An isoleucine on a helix of YdfG, an NADP-dependent 3-hydroxy acid dehydrogenase from Pseudomonadota, lies among the phenylalanines of a 72-residue minibinder. All structures and changes in binding described here come from computation, not measurement.

Target sequence: MSAVTPRPTASSLQDQVIVVTGGSKGIGLATAAELVARGARVALLARDQARLDEALASLPQGRAIAVRADVSRRGDIDAALSQVAAAYGRIDGIINNAGFQFARRIELMPEDEVRRIVDLNFLSVLFCCQSAIPHLRRAGGGRIVNVSSATVRNDNEFSHLAVYSASKAAVEQLSRELRHELKPDGIMVTVFSPGAVATGSIANFDPAAAAEAMQDWLTKGAQWDGVTQPEVIGRAIASCFELPPGVAVEFMEVRPNMPMPKMLESDLGRQAAA

Starting binder: LSEEIKKENERLQKKFRDRSTKAIEKYLPDDPEAKEFFYEFVEELLKLFQGWSEEDQEFLFEIVKILVEAAR

Computed backbone of the complex, before any changes:
């Protein structure tokens, strides 16, 4: 852990009300913690109540609330944002971080994995934007941050992520259109593109599919430059909110740049003649 | 020569499995679902990678360790 920024002297987000989807763990929770450290009031949205309770307990009292919502369902989102507005009196921003990833060969990906990726990565962002816009207008403007992925712009690094990458590319295109459309409302729209982040999400994969993807990544495509800690990503996302009204970070990509010193080129399987 | 390569491969696979098992137990002692995933993931990696070198063993273990720590 290498964060050295003095937090008590930088209340740059004092009393801004910011909603974070996927806020109970990983990047979402790390971002919420950083926003709170900068003076914001945060609403954590996630599906799992027990994880929300743990996340809320890890944050300073009185600076966050947790609202259970399945952001793939528009009605859940509407109800959740109404709750946040009732509790805090306004909404100044939303970070659409909820997402889901499966690594699998395209012809082998089951329909339910495909649908889950599209629902959570793209439709949830669309629905959250639709629901948040009236609240942001009532506040006199605000910020939307849509979390994408470095796989969109760096398509030669990772295989087995085609549906995931396509869903994130759709988020980027949606964001570009919304940026133009919402400009008269004073609503700034940011695409935030993280690279590899140490979130533990691989444990949600099928182990065999994860191993196949890993083999391909290590032997044919992507170079392994390490992972970024969620706290570092959280700091970067929080900084997108620190520009004055009327100024937007339109795109920010943050990737690891820590090539492993022990990594040696290997022709794994070169000696397996049979 | 072929027998020497086979023995070295088996030695390195055992080393990788043993180190990975220790990391899984060290970092995930109270998470049986994550442990089950990583035990199976390690075995799948062992099936897919052949012709191990010492460098491959070190590299793959380092990756497994990073992933296991992240799942903590």
């Amino acid at each position: 852990m290498s964060a050295v920024t003095p937090r008590p002297t930088a209340s740059s987000l004092q009393d801004q009300v910011i909603v974070v989807t996927g806020g109970s763990k990983g990047i979402g929770l790390a971002t919420a913690a950083e926003l709170v450290a900068r003076g914001a009031r945060v609403a954590l949205l996630a599906r799992d109540q027990a994880r929300l309770d743990e996340a809320l307990a890890s944050l300073p009292q009185g600076r966050a609330i947790a609202v259970r919502a399945d952001v793939s369902r528009r009605g859940d989102i509407d109800a959740a944002l109404s709750q946040v507005a009732a509790a805090y009196g306004r909404i100044d921003g939303i970070i659409n971080n909820a997402g889901f990833q499966f690594a699998r060969r395209i012809e082998l990906m089951p329909e339910d994995e495909v649908r889950r990726i599209v629902d959570l990565n793209f439709l949830s962002v669309l629905f959250c934007c639709q629901s948040a816009i009236p609240h942001l207008r009532r506040a006199g403007g605000g910020r939307i941050v849509n979390v994408s992925s470095a796989t969109v712009r760096n398509d030669n690094e990772f295989s087995h992520l085609a549906v995931y990458s396509a869903s994130k590319a759709a988020v980027e295109q949606l964001s570009r259109e919304l940026r133009h459309e919402l400009k008269p409302d004073g609503i700034m729209v940011t695409v935030f593109s993280p690279g590899a982040v140490a979130t533990g999400s691989i444990a949600n994969f099928d182990p065999a599919a994860a191993a196949e993807a890993m083999q391909d990544w290590l032997t044919k495509g992507a170079q392994w430059d390490g992972v970024t800690q969620p706290e570092v990503i959280g700091r970067a996302i929080a900084s997108c909110f620190e520009l004055p009204p009327g100024v937007a970070v339109e795109f920010m990509e943050v990737r690891p740049n820590m090539p492993m010193p022990k990594m040696l080129e290997s022709d794994l399987g070169r000696q397996a003649a049979a | 020569l072929s027998e020497e390569i086979k023995k070295e491969n088996e030695r390195l696979q055992k080393k990788f499995r043993d180190r990975s098992t220790k990391a899984i137990e060290k970092y995930l002692p109270d998470d049986p679902e994550a442990k089950e995933f990583f035990y199976e993931f390690v075995e799948e990696l062992l099936k897919l990678f052949q012709g191990w070198s010492e460098e491959d063993q070190e590299f793959l273990f380092e990756i497994v360790k990073i992933l296991v720590e992240a799942a903590r």

The binder's second helix lies along target residues Ile202 to Gln215, while its third reaches Ala198, Leu218, Trp224 and the stretch from Met260 to Leu268. Each design is made from, and compared with, the best so far, called the template.

The first design puts arginine in place of Glu40, a second-helix residue resting against target Pro207. The modeling suggests that this edit greatly loosens binding. No reliable placement of the binder emerges, and the proline contact alone does not explain the cost of reversing the charge.

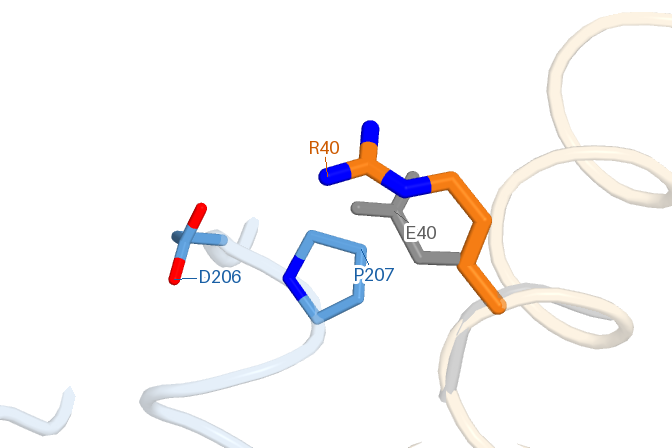
Arginine in place of Glu40 near target Asp206 and Pro207, with the old side chain gray, the new one orange and target residues blue. Each close-up shows one of several predicted models, with close polar atoms joined by dashes; the description keeps to bonds found in a majority of the models.

Glutamate in place of Ala70 alters a third-helix residue that touches target Ala198 and shares a backbone hydrogen bond with Gly200. The variant is predicted to lose much of its affinity. Its position becomes uncertain, perhaps because a long, charged side chain fits poorly where the two backbones meet.

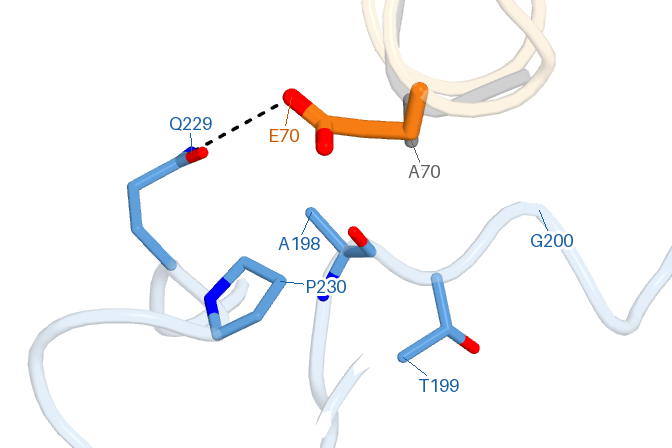
Glutamate in place of Ala70, beside target Ala198, Thr199 and Gly200.

Tryptophan in place of Phe41 enlarges a second-helix ring seated against target Ile202, Ala210 and Ala211. For predicted binding, the edit is harmful. The binder finds no convincing pose, suggesting that the bulkier indole does not fit this close-packed surface.

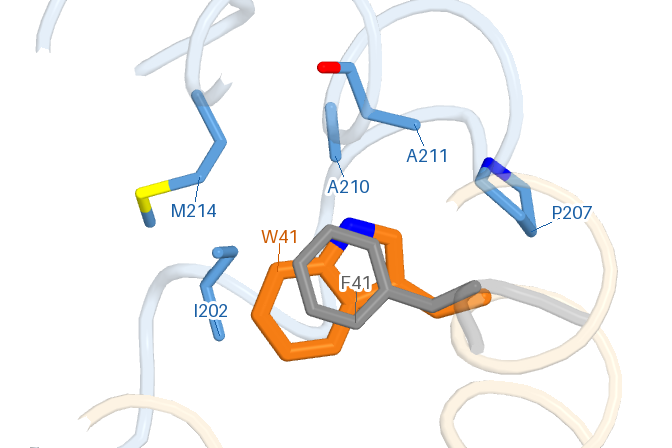
Tryptophan in place of Phe41, with target Ile202, Ala210 and Ala211.

Glutamate in place of Asp56 lengthens a third-helix side chain that touches target Leu268. This variant is expected to bind more tightly, and it becomes the template. Glu56 meets target Met263 and Asp267 and forms a salt bridge with Arg270, so its extra reach plausibly outweighs repulsion from Asp267. Elsewhere, binder Trp52 gains contact with target Met263 and Leu268, while binder Ile66 leaves Met260.

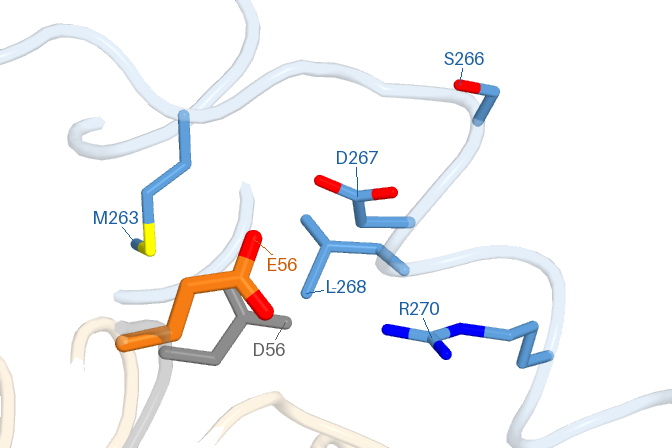
Glutamate in place of Asp56, with target Met263, Asp267, Leu268 and Arg270.

The next design combines methionine in place of Phe37 with leucine in place of Glu44, both on the second helix. Phe37 covers target Ile202, Ala203, Phe205 and Pro207, and Glu44 touches Ala208. Under these edits, computed binding is far worse. The binder docks differently, with Met37 against target Met263, Asp267 and Leu268, and Leu44 against Met260. Losing the aromatic anchor may be responsible, but the two effects cannot be separated.

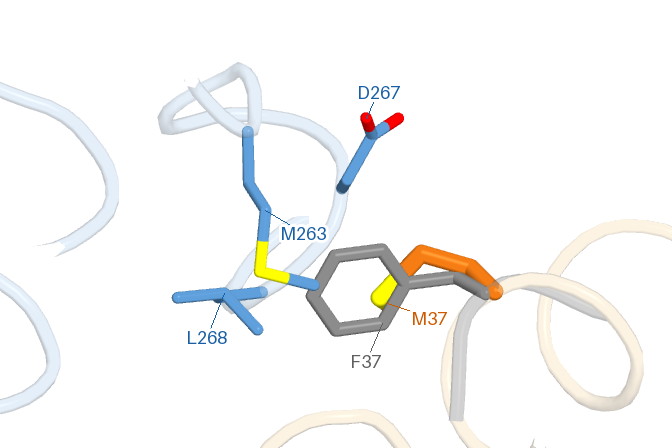
Methionine in place of Phe37 near target Met263, Asp267 and Leu268, with the template laid onto this design's pose.

Proline in place of Glu40, the neighbor of target Pro207, comes with tyrosine in place of Gln50, a loop residue without lasting target contact. The modeling suggests that the pair greatly loosens binding. No dependable complex results. Proline could disrupt the second helix, although the tyrosine may also contribute.

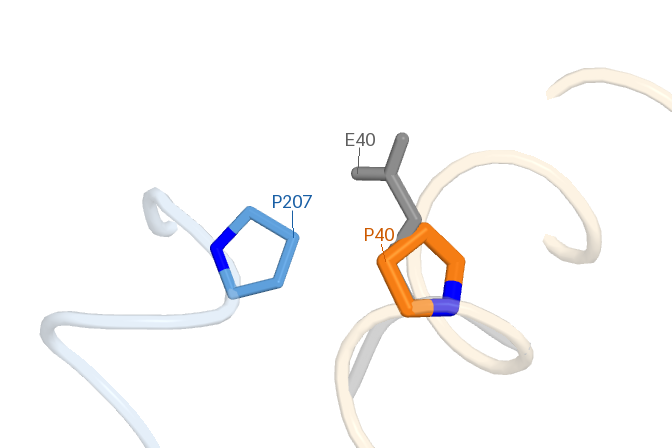
Proline in place of Glu40, beside target Pro207.

Threonine in place of Ala70 adds a small polar branch where the template touches target Ala198. The variant roughly keeps its predicted affinity and is not carried forward. Thr70 retains that contact and hydrogen bonds to the backbone of target Gly200 through both its main chain and its side chain. The hydroxyl's bond may only repay the cost of shedding water.

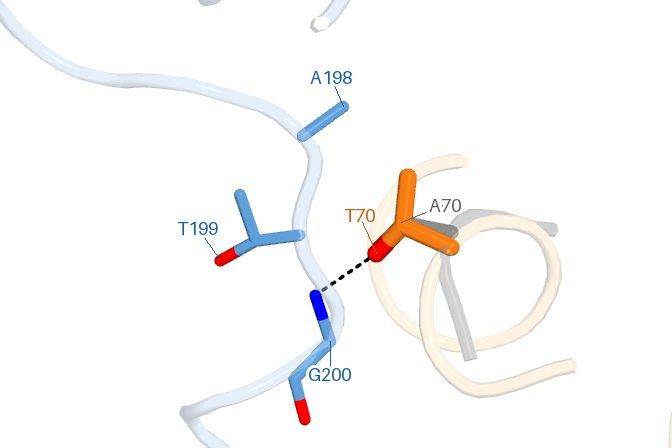
Threonine in place of Ala70, with target Ala198, Thr199 and Gly200.

Arginine in place of Glu40, beside target Pro207, returns together with leucine in place of Ala71, a third-helix residue that grazes target Gly200. For computed binding, the combination is very harmful. The binder shifts, with Arg40 still against Pro207 and Leu71 against target Gly200 and Ala203. Arginine alone is already costly in the first design, so the leucine's effect is unclear.

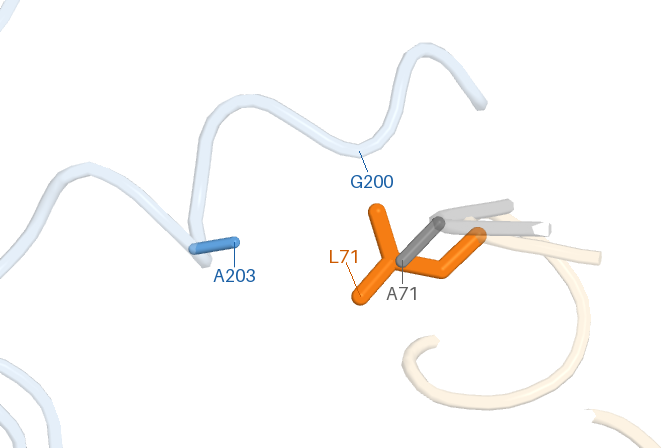
Leucine in place of Ala71, with target Gly200 and Ala203.

Methionine in place of Leu1 changes the binder's amino terminus, which has no persistent contact with the target. This variant is expected to bind more tightly than the template, and the edit is kept. Met1 also stays off the interface, while binder Phe49 gains contact with target Leu218. Any effect appears indirect, and the contacts do not show how it arises.

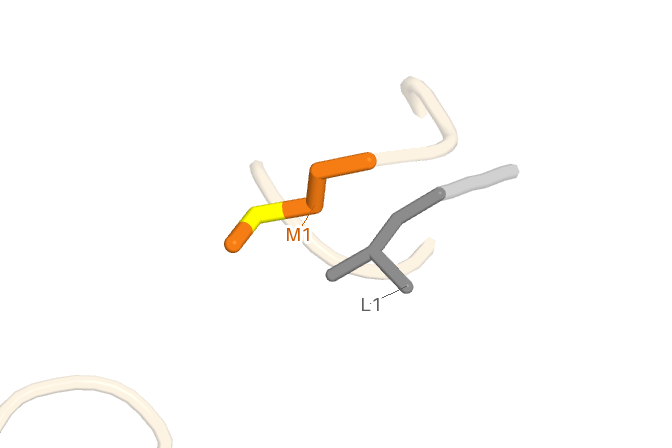
Methionine in place of Leu1, with no target residue close enough to draw.

Valine in place of Phe41 shrinks the side chain facing target Ile202, Ala210 and Ala211. Under this edit, predicted binding is far worse. The binder cannot be placed with confidence. With tryptophan also disfavored, the site seems to need phenylalanine's size and shape rather than hydrophobicity alone.

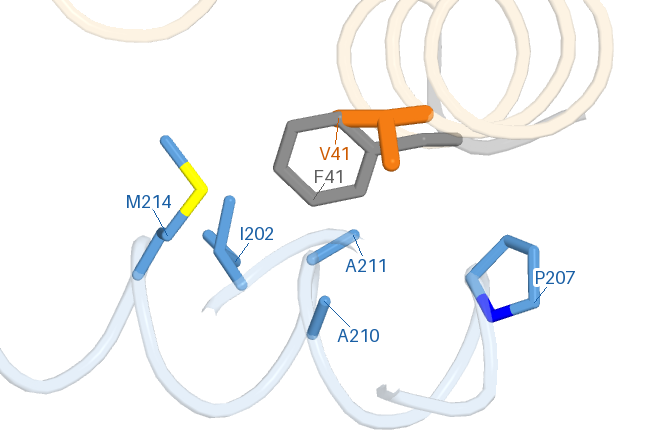
Valine in place of Phe41, with target Ile202, Ala210, Ala211 and Met214.

Tryptophan in place of Phe38 widens another second-helix ring that touches target Ile202. The modeled complex suggests that the edit loosens binding. Trp38 still reaches Ile202, but binder Phe37 loses target Phe205, Phe49 loses Leu218, and Ala70 loses its backbone bond to Gly200. The larger ring probably nudges the binder out of its seat.

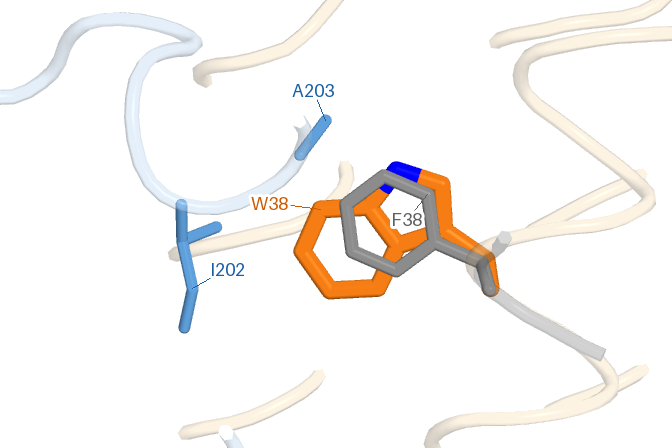
Tryptophan in place of Phe38, with target Ile202 and Ala203.

Asparagine in place of Phe59 changes a third-helix residue lying against target Leu218, Met260, Pro261 and Met263. The variant suffers a large loss of predicted affinity. Its pose is unresolved, plausibly because a short polar amide is a poor partner for this nonpolar patch.

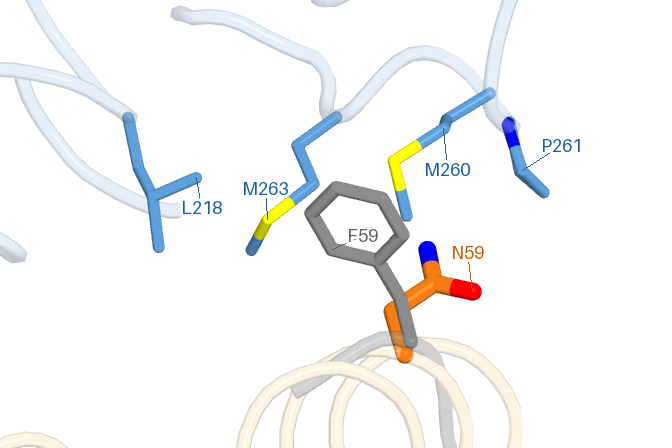
Asparagine in place of Phe59, laid onto the template's pose beside target Leu218, Met260, Pro261 and Met263.

Arginine in place of Trp52 alters the loop between the second and third helices, at a position with no consistent target contact in the current template. For computed binding, the edit is beneficial, and it joins the template. Arg52 hydrogen bonds to the backbone of target Leu264, suggesting that a long, flexible donor serves better here than a loosely engaged ring.

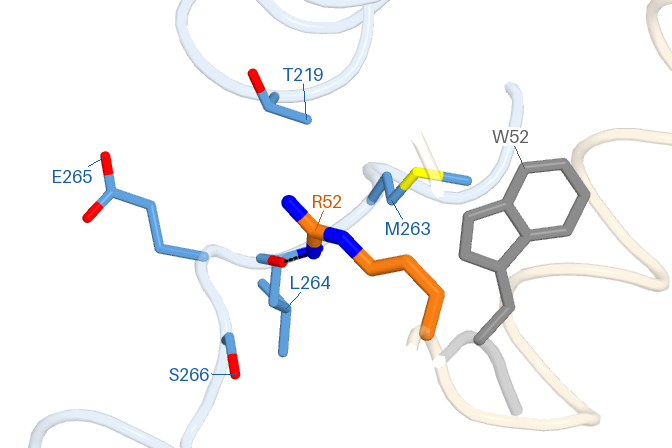
Arginine in place of Trp52, with target Met263, Leu264 and Glu265.

Tryptophan in place of Gln57 accompanies leucine in place of Phe59, both on the third helix. Gln57 has no stable target partner, whereas Phe59 contacts target Leu218, Met260, Pro261 and Met263. This variant is expected to bind more tightly, and both edits are kept. Trp57 remains unengaged, and Leu59 holds the same patch apart from Leu218. A nonpolar side chain apparently suffices there without a ring, but neither edit can be credited alone.

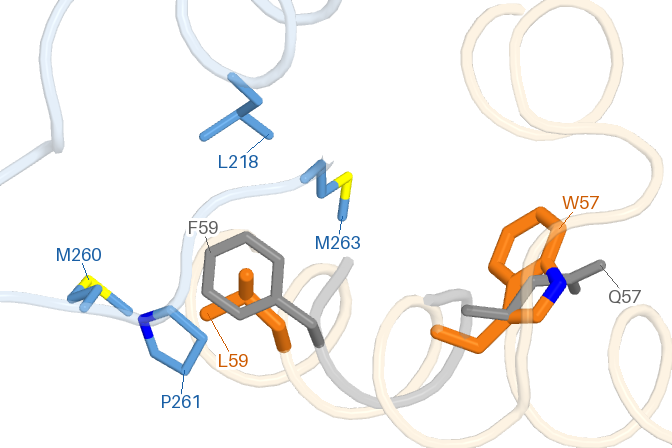
Leucine in place of Phe59 and tryptophan in place of Gln57, with target Leu218, Met260, Pro261 and Met263.

The best design overall carries Met1, Arg52, Glu56, Trp57 and Leu59. Its interface is modeled with confidence, and its predicted binding is far better than that of the starting binder.

Final binder: MSEEIKKENERLQKKFRDRSTKAIEKYLPDDPEAKEFFYEFVEELLKLFQGRSEEEWELLFEIVKILVEAAR

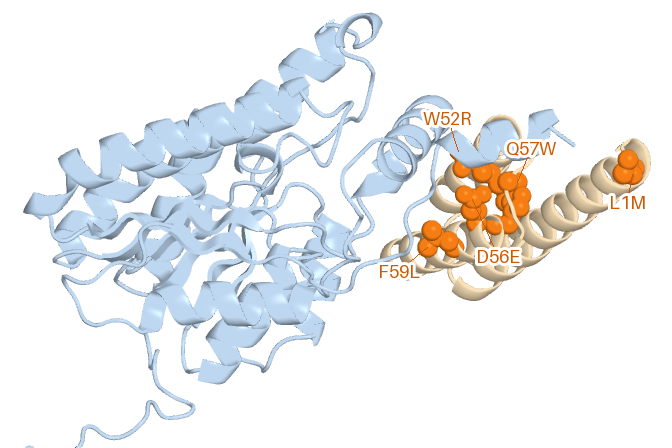
The final complex, with the target pale blue, the binder pale orange and side chains that differ from the start as orange spheres.

The predictions favor a closely fitted hydrophobic interface. Phenylalanines at binder positions 37, 38 and 41 gather around target Ile202. Binder Leu45, Leu48, Phe49, Ile63, Ile66 and Leu67 extend the nonpolar face, although no design varies them. Position 59 needs a nonpolar side chain against target Met260, Pro261 and Met263, and position 70 suits a small residue, alanine or threonine, beside target Gly200.

At the rim, the predictions favor long polar side chains: arginine at 52 to reach the backbone of target Leu264, and glutamate at 56, which touches Met263 in the final model but no longer shows its salt bridge. They disfavor tryptophan at 38 or 41, valine at 41, asparagine at 59, glutamate at 70 and arginine in place of Glu40. Removing the ring at 37 or putting proline in the second helix also looks risky, though that evidence comes only from paired edits.